The target was a glyoxalase from Sphingobacteriaceae: MTNRDQEIQKLRPGITFGEIPQPLEQFQEVLRQVLKLQNDVLVQTSIHFLENKYKGFSNRDETIKIELFYQTLKKDIPFKKDLIGMIKGLFTSNELDFYLSNQQEINKRLVEFIYKRVVEQL

The starting design was a 93-residue minibinder: DDLDFDTEDFDSVVKELRQLFRIMFDAFADILENNPNNDHADEFDKLLMKYLRLLVKFAENKGDPEKVKKYYKQMRKVYRQVKKVLRESAAAQ

Co-folded model of the target and the binder:
């Protein structure tokens, strides 16, 4: 276990991913904890991006805001990659290995989890 | 699944249609949690995006009964397609 892994583990006590073959359900707990840890960064980055892309975003009607966020998260590749990067950057080495081996499927889940978490805070 | 469009509280109908979107989104997110290799994800995303675009058009045309009925009818068609995809996704294990 690297020094980096040790410091990351301090942010998320109670989960040790790696010595046992991990079912996807255990990895989803890792995702939940990282999403919670990164909540404010995800929200602030999303609002900033959306305000730069759509004039007056924060003052728009709720229906318009949830549509614009959904569309942008699904279709704007730099935005999607930026938010996913904020999550995967906090994986330990073993978590990253699992992520990279399952990246396409985990990214689909990550996008949905990010949307669900952030949309309520716009 | 039939919204009470005949009420006269247009803003309340818009709120119910937004809530329906969230119910559909949460249902699909739950399916993805249980089946990571689901083949319907792209189709579902396209349908939800279409639903939201129609909901925006519906909300923007308050006071135009013909357009409101048109967009509501189109949203109901999309909703039935979403329900079909959700059932197929749940059956795929």
């Amino acid at each position: 276990m690297t020094n980096r892994d040790q410091e990351i583990q301090k942010l998320r006590p109670g989960i040790t991913f790696g010595e046992i073959p991990q079912p996807l359900e255990q990895f989803q707990e890792v995702l939940r904890q990282v999403l919670k840890l990164q909540n404010d960064v995800l929200v602030q980055t999303s609002i900033h991006f959306l305000e730069n892309k759509y004039k007056g975003f924060s003052n728009r009607d709720e229906t318009i805001k949830i549509e614009l966020f959904y569309q942008t998260l699904k279709k704007d590749i730099p935005f999607k990659k930026d938010l996913i990067g904020m999550i995967k950057g906090l994986f330990t080495s073993n978590e990253l290995d699992f992520y990279l081996s399952n990246q396409q499927e985990i990214n689909k889940r990550l996008v949905e989890f990010i949307y669900k978490r952030v949309v309520e805070q716009l | 699944d039939d919204l009470d469009f005949d009420t006269e509280d247009f803003d309340s109908v818009v709120k119910e249609l937004r809530q329906l979107f969230r119910i559909m989104f949460d249902a699909f997110a739950d399916i993805l949690e249980n089946n990571p290799n689901n083949d319907h994800a792209d189709e579902f995303d396209k349908l939800l995006m279409k639903y939201l675009r129609l909901l925006v058009k519906f909300a923007e045309n308050k006071g135009d009964p013909e357009k409101v009925k048109k967009y509501y009818k189109q949203m109901r068609k999309v909703y039935r397609q979403v329900k079909k995809v959700l059932r197929e996704s749940a059956a795929a294990q």

The site lay on target helices. Binder helix 1 reached target E62, T63 and I66 through R18, and set F21 and F25 against target Y70 and Y115. On binder helix 2, D45 met target Y70 and K74, while L48, M49, L52, L55 and V56 lined the target stretch from T63 to K75. All structures and effects on binding described here came from modelling and a computed interface score, with nothing measured experimentally.

## Variant 1: N37->L + V56->L

N37->L + V56->L ranked far lower than the starting design, which remained the current lead. Binder loop residue N37 had only grazed target E105, whereas V56 had rested against target T63, I64 and E67. The variant could not be placed reliably, so its contacts offered no explanation.

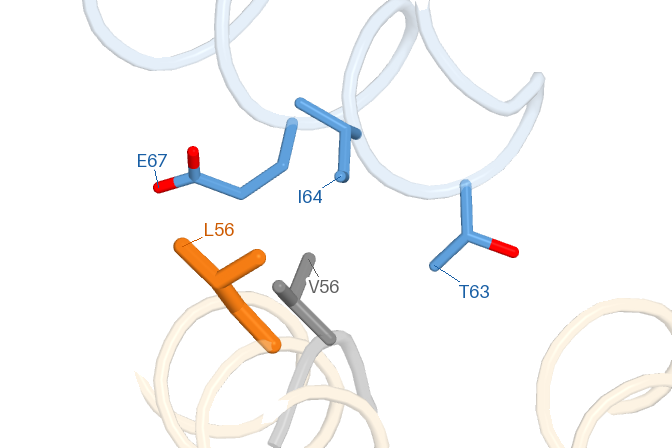
V56->L beside target T63, I64 and E67, with the old side chain gray, the new one orange and target residues blue. In every panel, a dashed line is a polar contact in that particular model; only those that persist from model to model count as bonds in the text.

## Variant 2: E33->R + K57->R

Predicted binding improved with E33->R + K57->R, and both edits entered the current lead. On binder helix 1, E33 had touched target F113; R33 instead lay against target Q28 and made a backbone hydrogen bond to R109, despite nearing the target's positive R32. Binder position 57 had no lasting contact before or after, which suggested position 33 as the cause without isolating it.

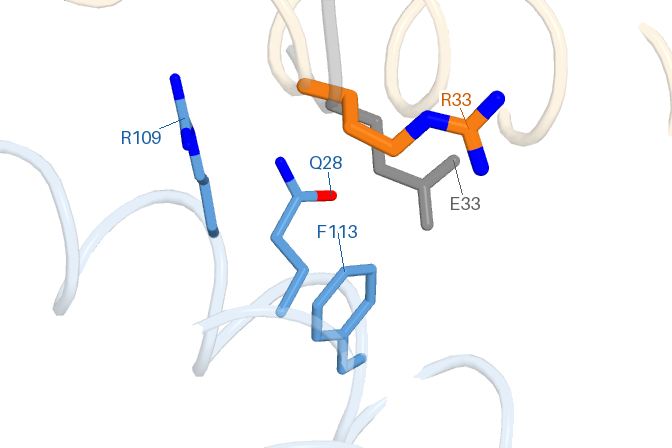
E33->R with target Q28, R109 and F113.

## Variant 3: D45->N + L52->H

D45->N + L52->H was far inferior by the score, and no dependable pose emerged. Asparagine removed the binder charge that had paired with target K74, while histidine put a polar ring where leucine had met target I66, E67 and Y70. Either change could have been responsible.

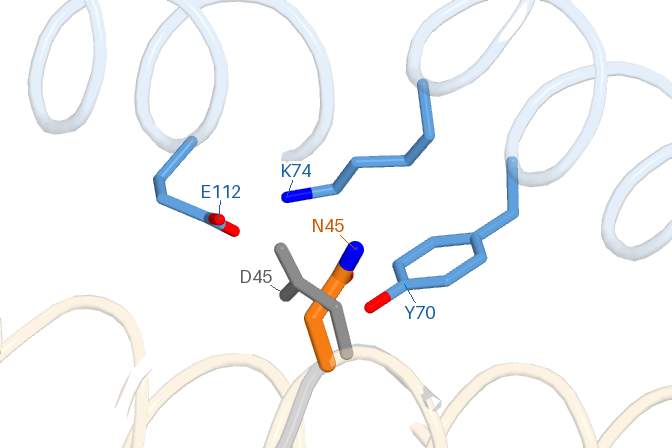
D45->N, laid onto the earlier design's pose, with target Y70, K74 and E112.

## Variant 4: A29->V

A29->V ranked higher and joined the current lead. Alanine on binder helix 1 had made no steady contact, but valine reached target F113 and K116, plausibly filling space beside the ring and the lysine's hydrocarbon stem. Nearby, binder F28 gained contact with target E112, and binder R33 with target F113. A backbone hydrogen bond to target R109 shifted from binder R33 to P36, which left target E105.

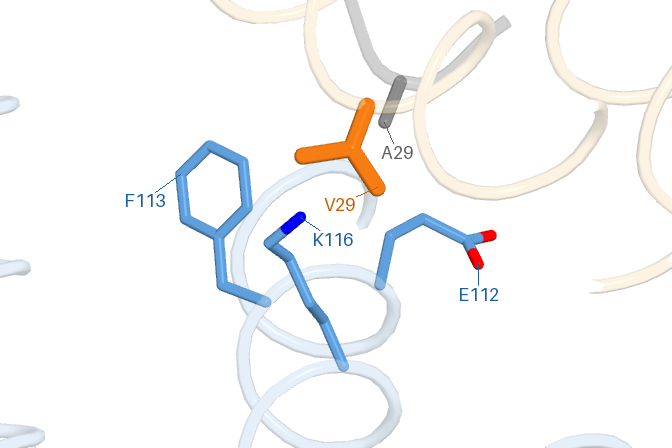
A29->V with target E112, F113 and K116.

## Variant 5: F21->Y + Y79->K

Predicted binding was sharply reduced by F21->Y + Y79->K. Binder Y21 kept phenylalanine's contact with target Y115, added a hydrogen bond to it and reached target I66, so these contacts did not explain the drop. Position 79, on binder helix 3, made no stable target contact in either form. Burying a hydroxyl or disturbing the binder's own fold were both possible costs.

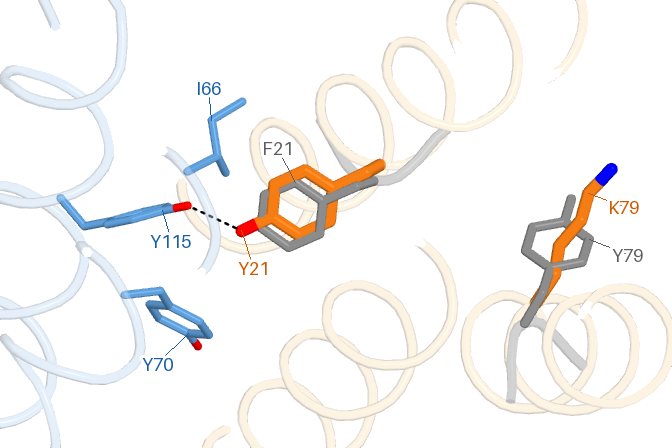
F21->Y + Y79->K with target I66, Y70 and Y115.

## Variant 6: R18->A

R18->A ranked far below the current lead. The binder's arginine had lain across target E62, T63 and I66, with a salt bridge to E62 and a hydrogen bond to T63. Alanine kept none of this, and binder V56 also lost target T63. A methyl group was probably too small to cover this patch.

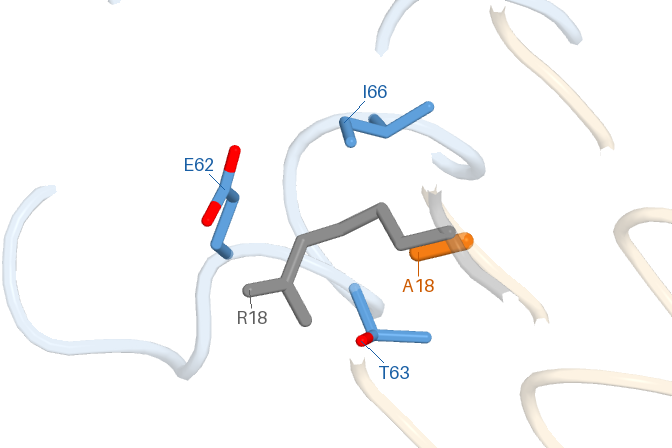
R18->A with target E62, T63 and I66.

## Variant 7: D64->N

D64->N left predicted binding essentially unchanged and was not kept. Neither side chain engaged the target from this binder loop, so the charge apparently mattered little.

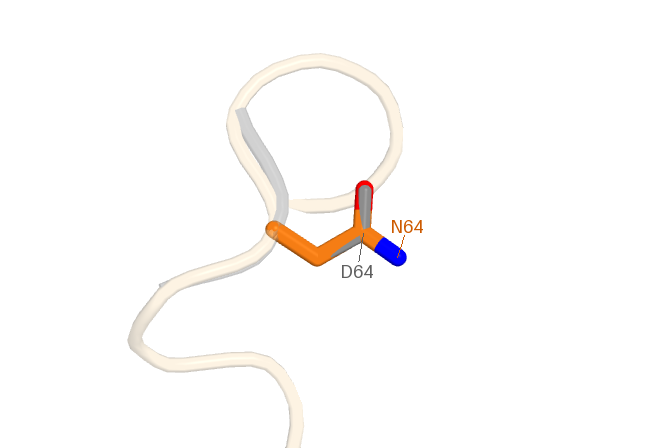
D64->N, with no target residue close enough to draw.

## Variant 8: N38->D

N38->D ranked about level with the current lead, which stayed in place. The edit added a negative charge to a binder loop, but neither residue held a target contact.

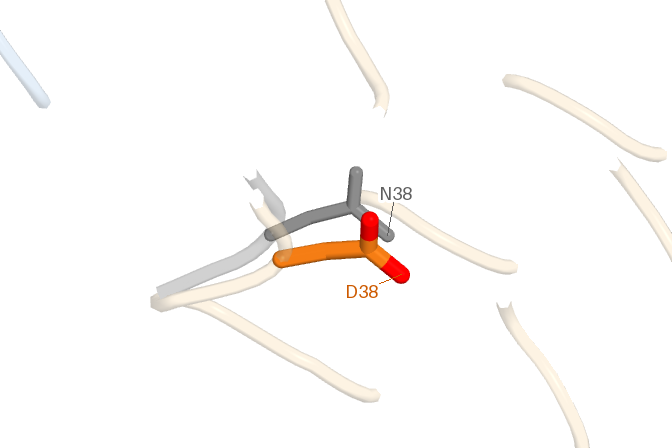
N38->D, with no target residue within drawing range.

## Variant 9: R18->N

By the score, R18->N was inferior. Binder N18 retained the hydrogen bond to target T63 but lost the salt bridge and the packing across target E62, T63 and I66. A short polar side chain seemed to replace only part of what arginine had supplied.

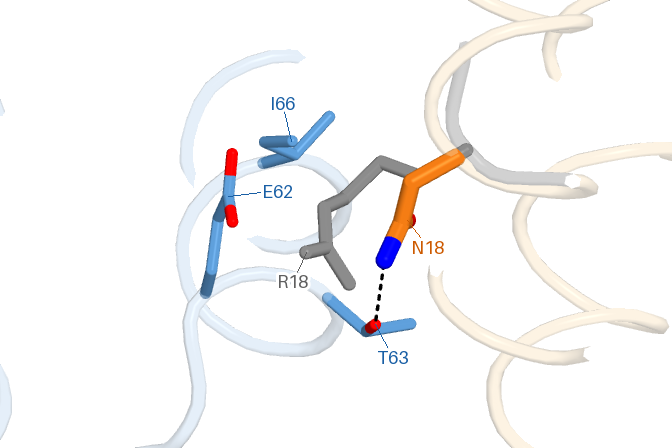
R18->N with target E62, T63 and I66.

## Variant 10: F28->R + D42->V

F28->R + D42->V greatly reduced predicted binding. On binder helix 1, R28 traded phenylalanine's packing against target E112 for a salt bridge, but also approached the target's positive K74. Binder V42 lost aspartate's marginal touch on target K108, and binder V29 and R33 slipped off target K116 and F113, respectively. Repulsion and lost packing may have outweighed the new ion pair, though neither edit was tested alone.

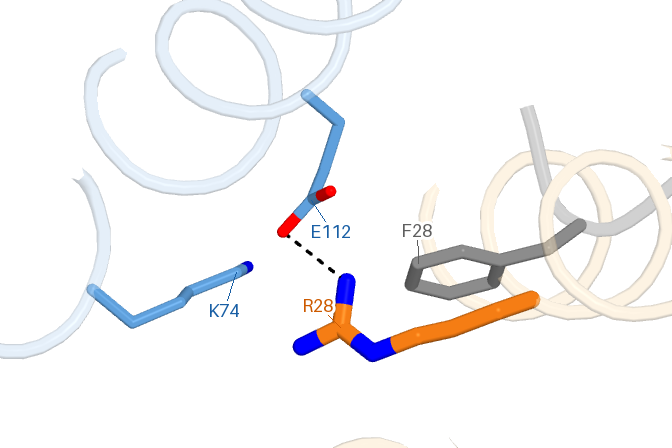
F28->R with target K74 and E112.

## Variant 11: D45->F

D45->F proved far inferior by the score. The binder's aspartate had formed a hydrogen bond with target Y70 and a salt bridge with K74. Phenylalanine lay against target Y70 and E112 but could supply neither bond, and binder F25 lost its contacts with those same residues. The ring probably both removed a polar anchor and disturbed neighbouring packing.

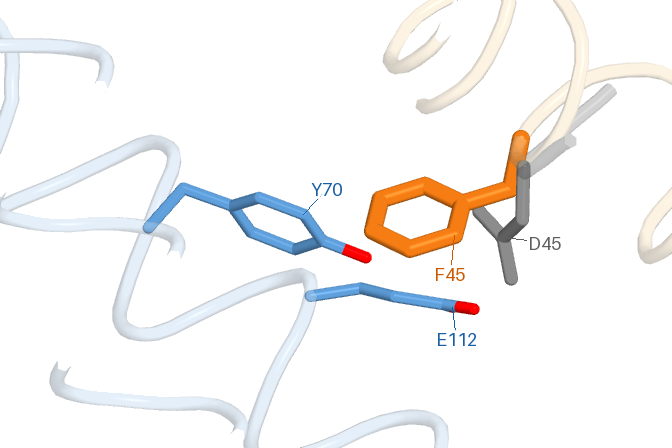
D45->F, with the old binder laid onto the new pose, beside target Y70 and E112.

## Variant 12: D45->H

With D45->H, the design ranked far lower and had no reliable pose. Histidine can form hydrogen bonds, but it is bulkier than aspartate and lacks its negative charge, so it was presumably a poor partner for target K74.

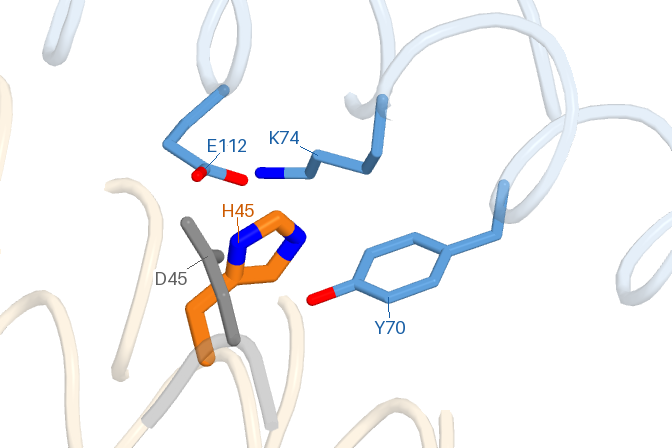
D45->H, laid onto the earlier design's pose, with target Y70, K74 and E112.

## Variant 13: V29->F + D45->Y

Predicted binding was heavily reduced by V29->F + D45->Y. Large rings replaced both the binder valine beside target F113 and K116 and the aspartate paired with target K74. Crowding and lost charge pairing were plausible causes, but the pose was too uncertain to show either.

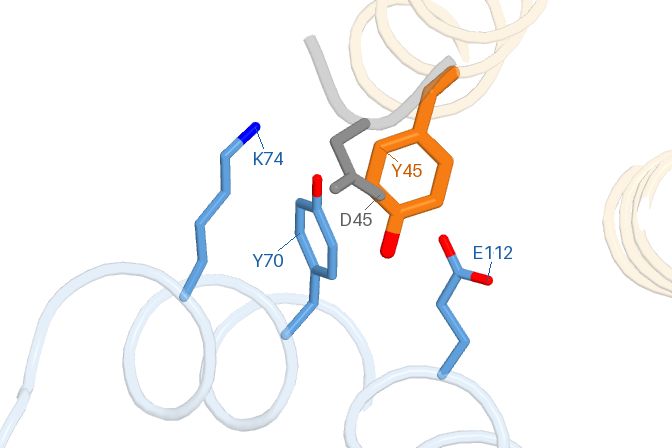
D45->Y with target Y70, K74 and E112.

## Variant 14: D45->Y

D45->Y alone also ranked far lower, again without a trustworthy pose. Tyrosine's hydroxyl was apparently no substitute for a compact carboxylate beside target Y70 and K74. This edit was enough for a large drop, leaving the effect of V29->F unknown.

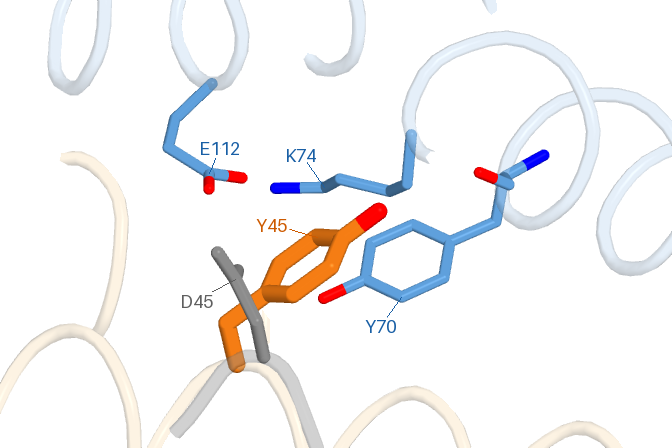
D45->Y, laid onto the earlier design's pose, with target Y70, K74 and E112.

## Variant 15: R33->E + A59->V

R33->E + A59->V was about equal by the score and was not adopted. The restored binder glutamate stayed against target F113 and formed a salt bridge with target R32, giving up the backbone hydrogen bond to Q28. On binder helix 2, V59 reached target T63, which alanine had not. Losses elsewhere, including binder D26's salt bridge to target K116, may have offset these gains.

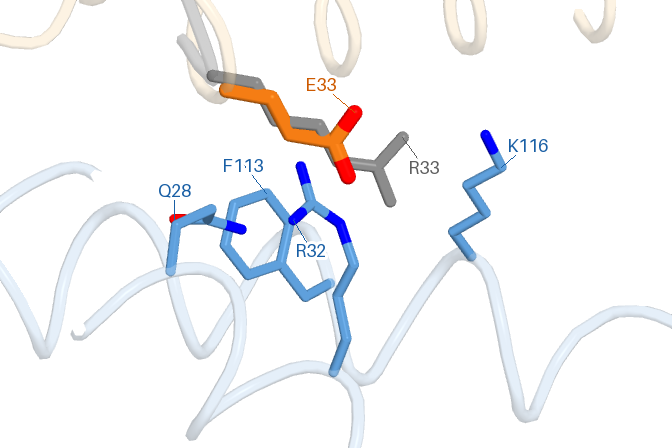
R33->E with target Q28, R32, F113 and K116.

## Variant 16: R18->M

R18->M reduced predicted binding. The binder's methionine still covered target E62, T63 and I66, but without arginine's salt bridge and hydrogen bond. Its flexible chain may not have packed well enough to compensate.

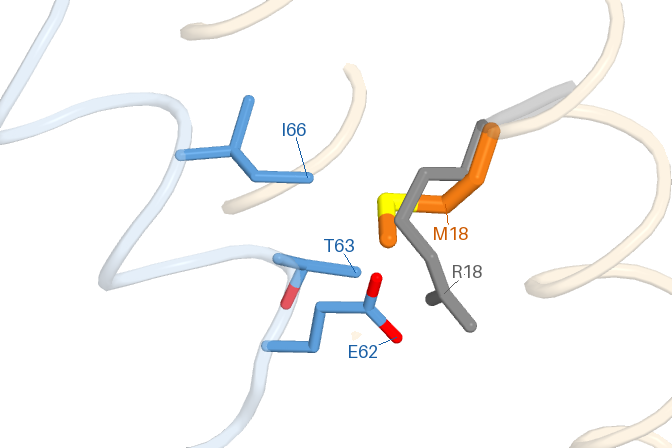
R18->M with target E62, T63 and I66.

## Variant 17: R18->L

Predicted binding was roughly unchanged by R18->L, and the current lead kept arginine. Binder L18 rested on target E62 and I66 without either polar bond, suggesting that a well-fitting hydrophobic shape could stand in for them. The contacts did not explain why leucine fared better than methionine.

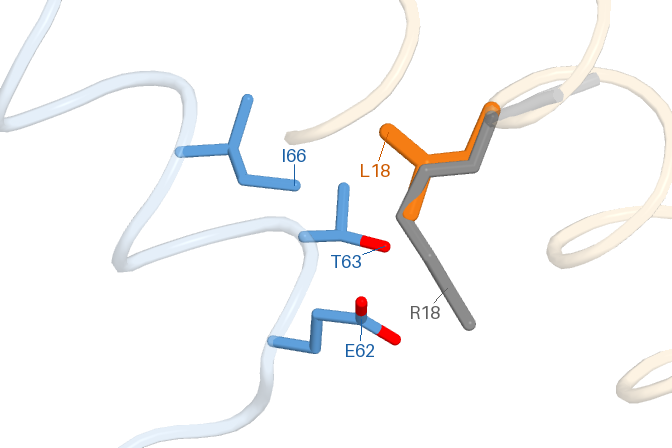
R18->L with target E62, T63 and I66.

## The resulting design

The best design carried A29->V + E33->R + K57->R and ranked far higher than the start, with a confidently predicted interface: DDLDFDTEDFDSVVKELRQLFRIMFDAFVDILRNNPNNDHADEFDKLLMKYLRLLVRFAENKGDPEKVKKYYKQMRKVYRQVKKVLRESAAAQ

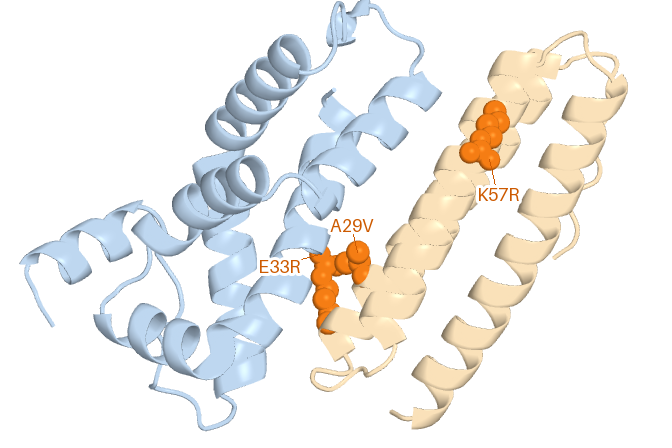
The final complex, with the target pale blue, the binder pale orange and the side chains changed from the start as orange spheres.

Against this target, the predictions favored aspartate at binder position 45, facing target Y70 and K74; every variant replacing it ranked far lower. At binder position 18 they favored arginine or leucine over methionine, asparagine and especially alanine. At position 29, valine outdid alanine, probably by reaching target F113 and K116. Position 33 appeared to tolerate either charge, although it was never changed alone.

Binder F21, F25, F28 and L32 on helix 1, and L48, M49, L52, L55 and V56 on helix 2, formed the modelled hydrophobic face. Edits at 21, 28, 52 and 56 came only in pairs, so their large losses argued for caution without assigning blame. Overall, the predictions favored preserving that face and extending it modestly, while avoiding rings at position 45 and very short side chains at position 18.